# A minibinder for bacterial [ribosomal protein bS18]-alanine N-acetyltransferase

The target is bacterial [ribosomal protein bS18]-alanine N-acetyltransferase.

Target sequence: MEKATKYEIDYMRPVDLDEIVAIENVSFPSPWPRRIFEREIEALNSYKRVIRISGIVIAYIVTWTIHDEVHILNVAVHPDFRKIGLGEMLLRDCISLSKETGLKYAILEVRTSNIVAIKLYEKIGFRTMRLRKKYYSDNGEDAYVMMHELESYES

Starting binder: MSLEDLLEEFEDEEERKEFESRFESYLAFFKRQFEIFGDPKALLNKLQSMWEYFFPDQWEEVEEIFEEEVQ

All structures and binding outcomes here are computed, and none has been tested by experiment.

## The nonpolar contacts

The first mutant puts aspartate in place of Leu43 and histidine in place of Leu47, both in binder helix 3. It is predicted to bind far worse. Leu43 originally rests against target Trp64, and Leu47 grazes target Ile66. The mutant cannot be placed reliably, perhaps because polar groups lose water here without gaining partners.

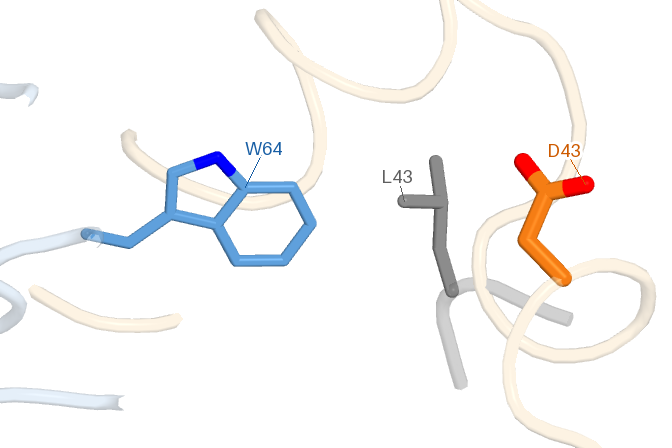
Aspartate in place of Leu43, overlaid on the earlier pose beside target Trp64, with the old side chain gray, the new one orange and the target blue. Only one of the repeated predictions is pictured each time, with dashes for its possible hydrogen bonds; the text goes by what most predictions agree on, which may be fewer bonds.

Histidine in place of Tyr53, also in helix 3, leaves the prediction essentially unchanged. The smaller ring keeps target Met129 and Met147 but loses target Tyr105 and a hydrogen bond to Glu149. Covering the methionines may be what counts. The parent sequence, meaning the best design so far, changes only when a mutant beats it, so Tyr53 stays.

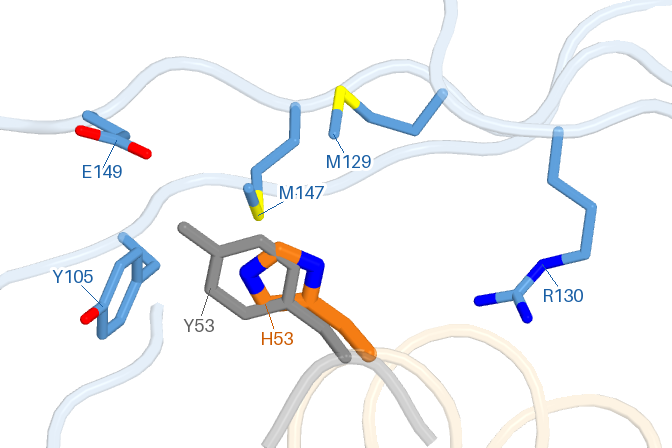
Histidine in place of Tyr53, near target Tyr105, Met129, Met147 and Glu149.

With tyrosine in place of Phe29 in helix 2 and isoleucine in place of Leu47, the binder comes out behind in the prediction. Tyr29 still meets target Trp64 and Ile66, while Ile47 makes no lasting contact. The hydrogen bond to target His67 shifts from binder Ser25 to Ser21, and helix 3 loses some packing. A hydroxyl may be awkward in this nonpolar spot, but neither swap is tested alone.

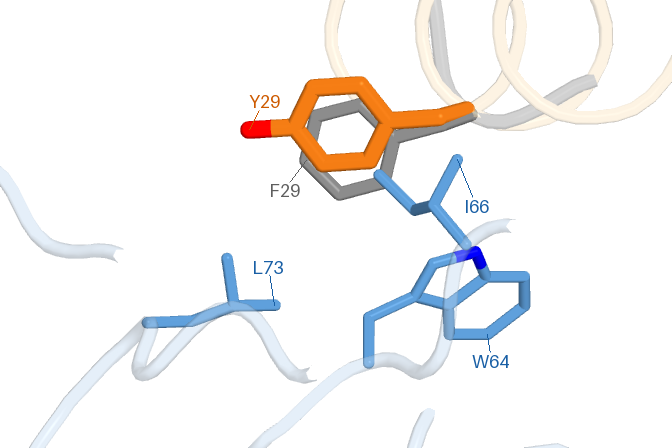
Tyrosine in place of Phe29 near target Trp64, Ile66 and Leu73, with the old binder overlaid on the new pose.

## The acidic turn and its surroundings

Lysine in place of Arg22, in helix 2, is disfavored by the calculation. Like arginine, it lies against target His67 and forms salt bridges with Asp68 and Glu69, so the local contacts do not explain the result. Farther away, binder Ser49 and Met50 lose packing, which suggests a shift in how the binder sits.

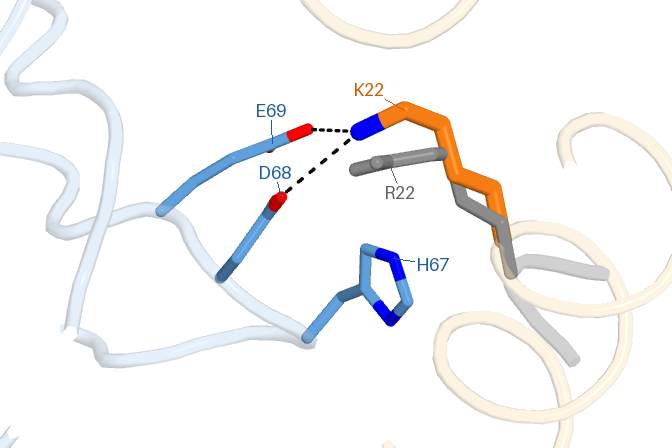
Lysine in place of Arg22, beside target His67, Asp68 and Glu69.

Tyrosine in place of Phe29, now paired with leucine in place of Ser49 in helix 3, is expected to give a weaker binder. Tyr29 keeps the ring's partners, and the hydrogen bond to target His67 again moves to binder Ser21. Leu49 touches target Arg130 and Val145 but cannot reproduce serine's hydrogen bond to Arg132. Either swap could be responsible.

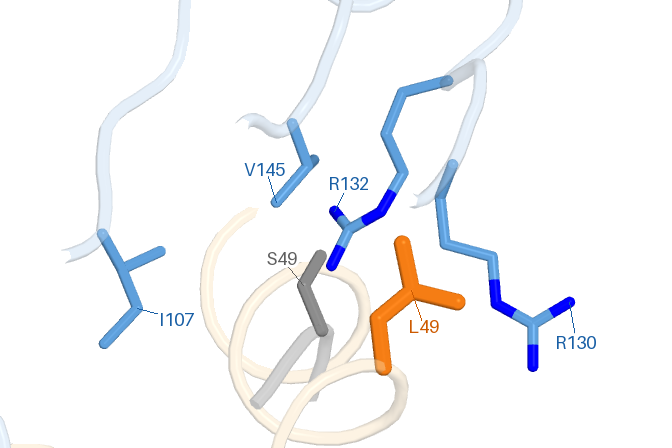
Leucine in place of Ser49, among target Ile107, Arg130, Arg132 and Val145.

A mutant with threonine in place of Arg22 is predicted to bind much worse. Threonine hydrogen-bonds to target His67, but the salt bridges to Asp68 and Glu69 vanish. This acidic patch appears to need a long, positively charged partner.

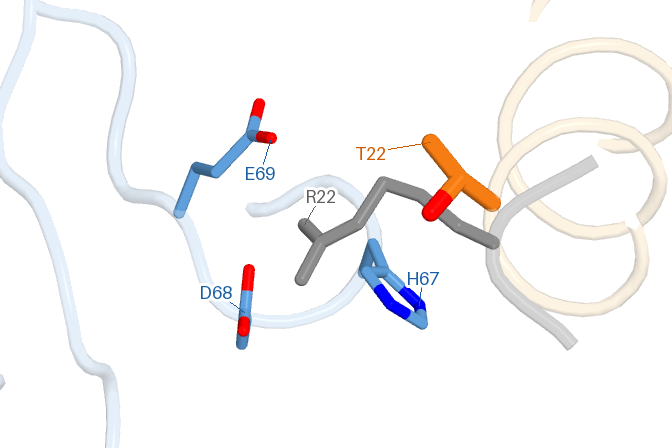
Threonine in place of Arg22, beside target His67, Asp68 and Glu69.

Phenylalanine in place of Tyr26 in helix 2, with leucine in place of Phe54 in helix 3, falls behind in the prediction. Phe26 stays against target Ile66 but lacks the hydroxyl that bonds to target Glu69, and Leu54 scarcely reaches target Tyr105, where the ring rested. Binder Arg22 also loses its bridge to target Asp68. The cost may be spread over these losses.

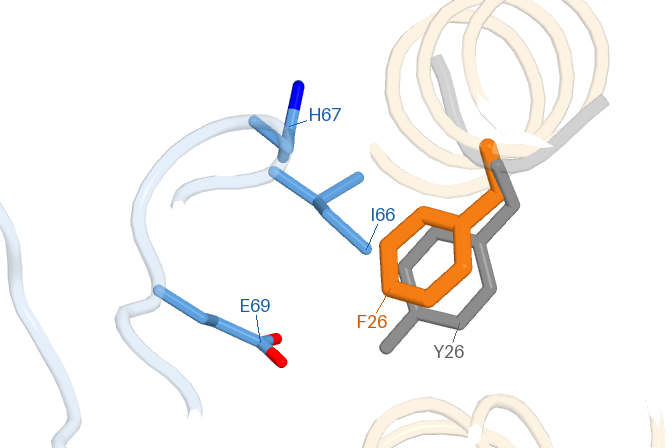
Phenylalanine in place of Tyr26, near target Ile66, His67 and Glu69.

## The strands facing helix 3

The next mutant carries leucine in place of Ser21 in helix 2 and phenylalanine in place of Tyr53, and the calculation disfavors it. Leu21 presses on target His67, which serine only brushed, and binder Ser25 loses its hydrogen bond there. Phe53 keeps just the target methionines. Since histidine does the same without penalty, suspicion falls on Leu21, though it is not isolated.

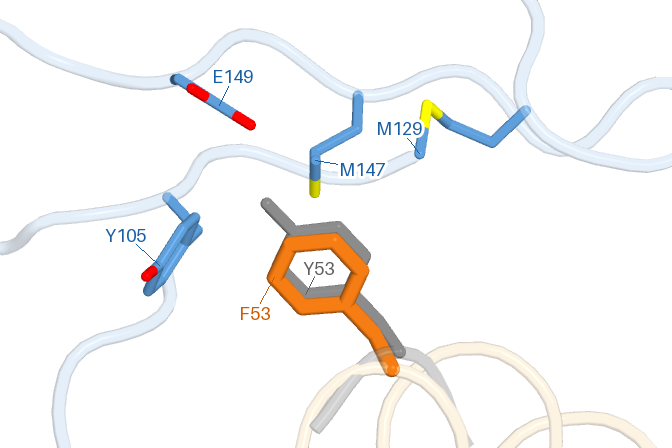
Phenylalanine in place of Tyr53, near target Tyr105, Met129, Met147 and Glu149.

Leucine in place of Phe37, aspartate in place of Glu52 and arginine in place of Tyr53 together are predicted to bind worse. In helix 2, Leu37 trades target Ile36 for Arg39. In helix 3, Asp52 still touches target Arg130 but loses the salt bridge, probably for lack of reach. Arg53 leaves target Tyr105, keeps the methionines and pairs with Glu149, apparently without making up the difference.

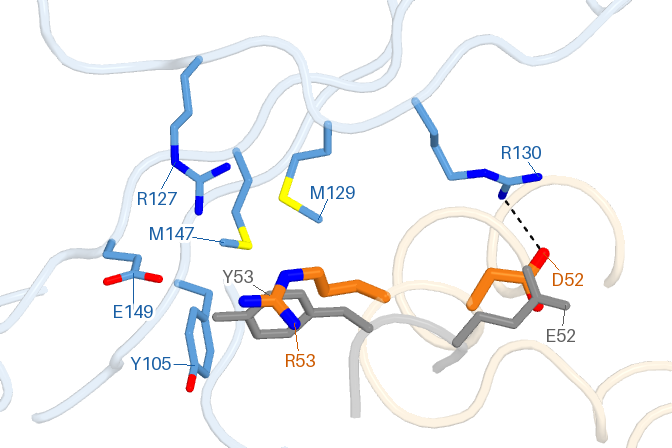
Arginine in place of Tyr53 and aspartate in place of Glu52, near target Met129, Arg130, Met147 and Glu149.

Asparagine in place of Ser49 is predicted to bind better. It preserves serine's contacts with target Arg132 and Val145 and adds hydrogen bonds to target Glu109, Tyr135 and the Arg130 backbone. An amide reaches farther than a hydroxyl and offers separate donor and acceptor groups, which plausibly suits this polar site. Asn49 enters the parent sequence.

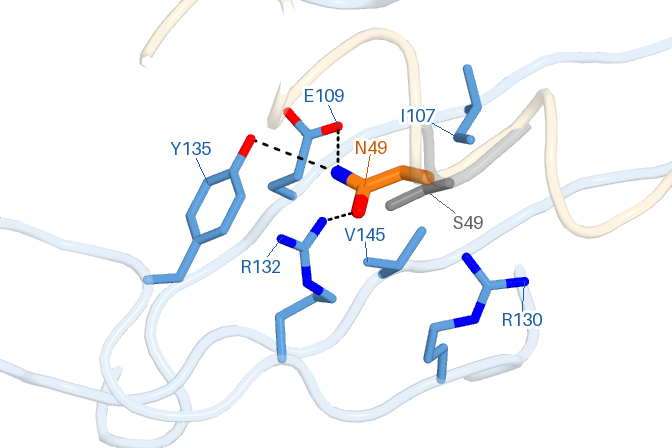
Asparagine in place of Ser49, among target Glu109, Arg130, Arg132, Tyr135 and Val145.

With leucine in place of Met50, histidine in place of Tyr53 and leucine in place of the binder's own Glu69, the mutant is expected to be a far weaker binder. Met50 spans target Glu69, Tyr105, Ile107 and Met147, whereas branched Leu50 reaches only His71 and Ile107. His53 now retains only target Met147, and binder position 69, in helix 4, has no stable contact either way. Losing the flexible methionine is the likeliest cause, although the swaps may compound one another.

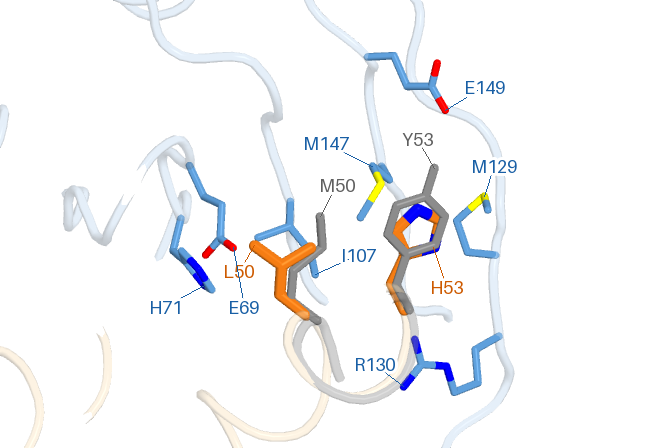
Leucine in place of Met50 and histidine in place of Tyr53, near target Glu69, His71, Ile107, Met129 and Met147.

## The target helix and nearby tryptophans

Helix 2 next takes alanine in place of Phe29, glutamine in place of Arg32 and arginine in place of Phe37. This mutant comes out ahead in the prediction. Ala29 keeps target Ile66 but releases Trp64, which binder Leu47 now touches, and Gln32 has a looser hold on target Ala43. Arg37 keeps target Ile36 and adds Trp32 and a salt bridge to Glu40, which also bonds to binder Gln33. Engaging Glu40 may outweigh the lost ring contact, but the credit cannot be divided. All three swaps are carried forward.

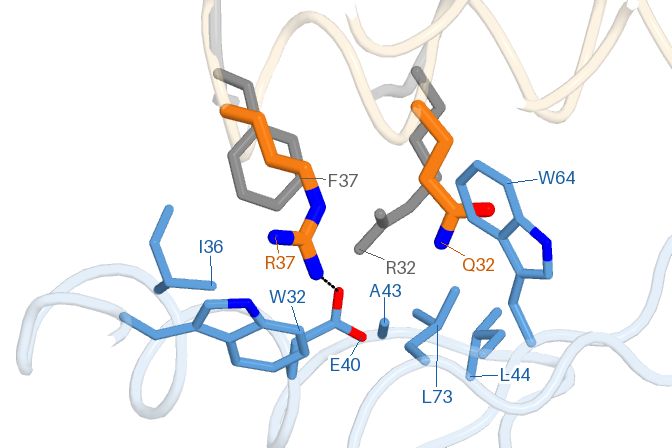
Arginine in place of Phe37 and glutamine in place of Arg32, near target Trp32, Ile36, Glu40, Ala43 and Leu44.

Glycine in place of Gln33, with tyrosine in place of Arg37, is favored by the calculation. Gly33 gives up the hydrogen bond to target Glu40 and most contact with Trp64. Tyr37 lies against target Trp32, Ile36, Glu40 and Trp64, exchanging the salt bridge for a hydrogen bond. Binder Gln32 also settles onto target Ala43 and bonds to the Leu44 backbone. Glycine may make room for the ring, and the pair joins the parent sequence.

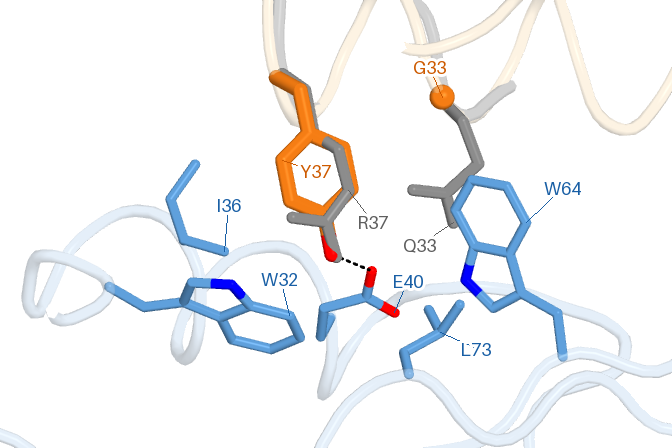
Tyrosine in place of Arg37 and glycine in place of Gln33, near target Trp32, Ile36, Glu40 and Trp64.

## Around the junction of helices 2 and 3

Glutamine in place of Lys41, in helix 3, makes no real difference to predicted binding. Neither side chain holds on to the target. Binder Lys46 loses a hydrogen bond to target His71 at no evident cost, and the parent sequence stands.

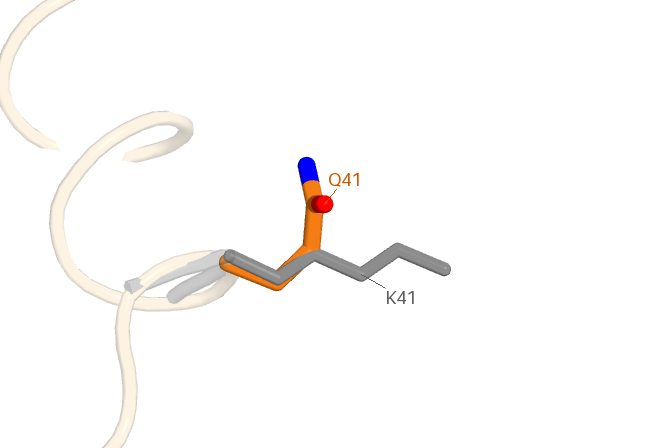
Glutamine in place of Lys41, with no target residue close enough to draw.

Phenylalanine in place of Tyr37, arginine in place of Lys46 and isoleucine in place of Val70 come out level in the prediction and are not kept. Phe37 retains target Trp32, Ile36 and Trp64 but loses Glu40. In helix 3, Arg46 leaves target His71 while keeping Leu73 and the bridge to Glu109. Position 70, in helix 4, remains uninvolved. The ring at 37 and the charge at 46 seem to matter more than the lost hydrogen bonds.

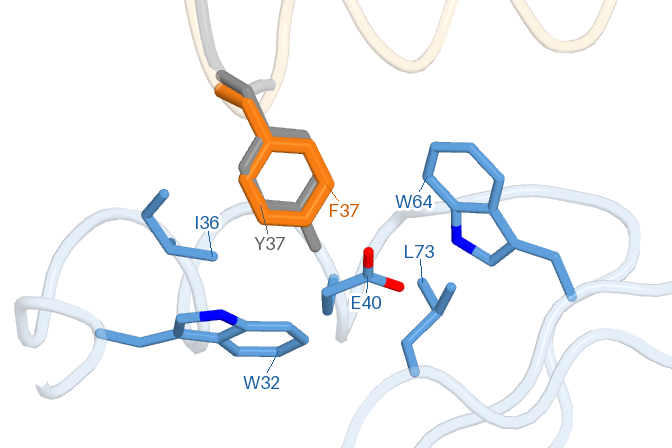
Phenylalanine in place of Tyr37, near target Trp32, Ile36, Glu40 and Trp64.

With methionine in place of Gln32, the mutant is expected to bind about as well as the parent sequence. Contact with target Ala43 persists, and new packing against Trp64 may offset the lost bond to the Leu44 backbone. Gln32 stays.

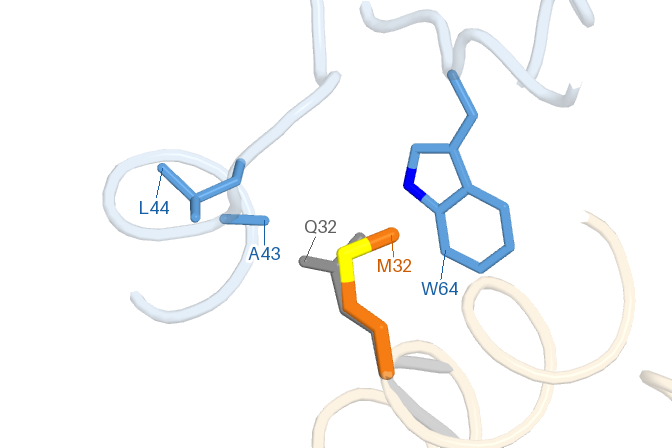
Methionine in place of Gln32, near target Ala43, Leu44 and Trp64.

Leucine in place of Lys31 and alanine in place of Glu35, both in helix 2, are neutral in the calculation. Before and after, position 31 has no lasting partner and position 35 only skims target Arg39. Some contacts rearrange elsewhere, and neither swap is retained.

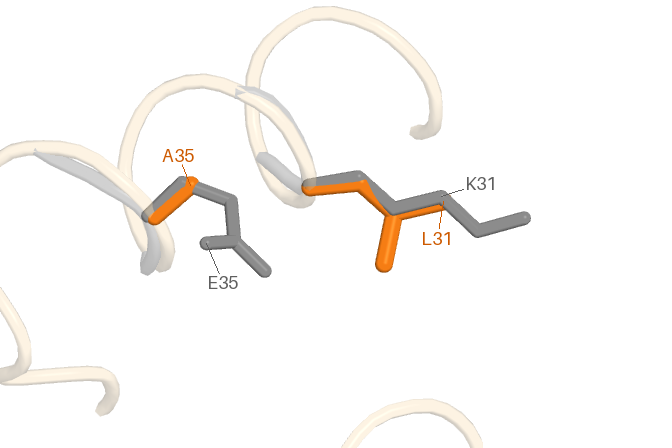
Alanine in place of Glu35 and leucine in place of Lys31, with no target residue near enough to show.

Alanine in place of Glu35 alone also leaves predicted binding about the same. Its contact with target Arg39 is as marginal as glutamate's, suggesting that the charge contributes little. The parent sequence keeps Glu35.

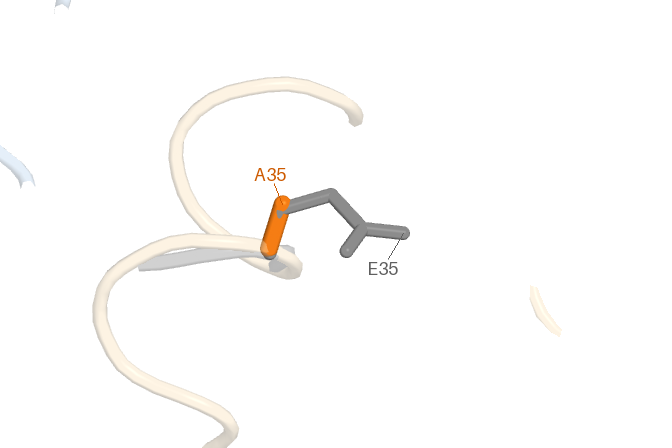
Alanine in place of Glu35, with no target residue within drawing range.

## The whole interface

The best design differs from the start by Ala29, Gln32, Gly33, Tyr37 and Asn49. It is predicted to bind far better, with a confidently modelled interface.

Final binder: MSLEDLLEEFEDEEERKEFESRFESYLAAFKQGFEIYGDPKALLNKLQNMWEYFFPDQWEEVEEIFEEEVQ

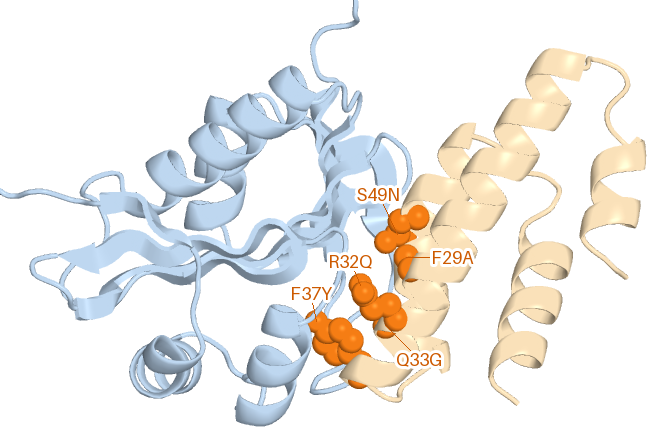
The final complex, with the target pale blue, the binder pale orange and side chains that differ from the start as orange spheres.

On binder helix 2, the predictions favor arginine at 22 and tyrosine at 26 facing the target's acidic turn. They also favor an aromatic ring at 37 against target Trp32, Ile36 and Trp64, in combination with small residues at binder positions 29 and 33. On helix 3, they favor leucine at 43, a positive charge at 46 for target Glu109, an amide at 49 and glutamate at 52 for target Arg130. Methionine at 50 and rings at 53 and 54 cover the nonpolar face of the target's strands.

The calculation disfavors replacing Arg22, even with lysine. Mutants with polar residues at 43 and 47, tyrosine at 29, or leucine at 49, 50 or 54 also fall behind, though that evidence comes from combined swaps. The swaps tried at binder positions 31, 35, 41 and 70, which have little or no target contact, bring no predicted gain.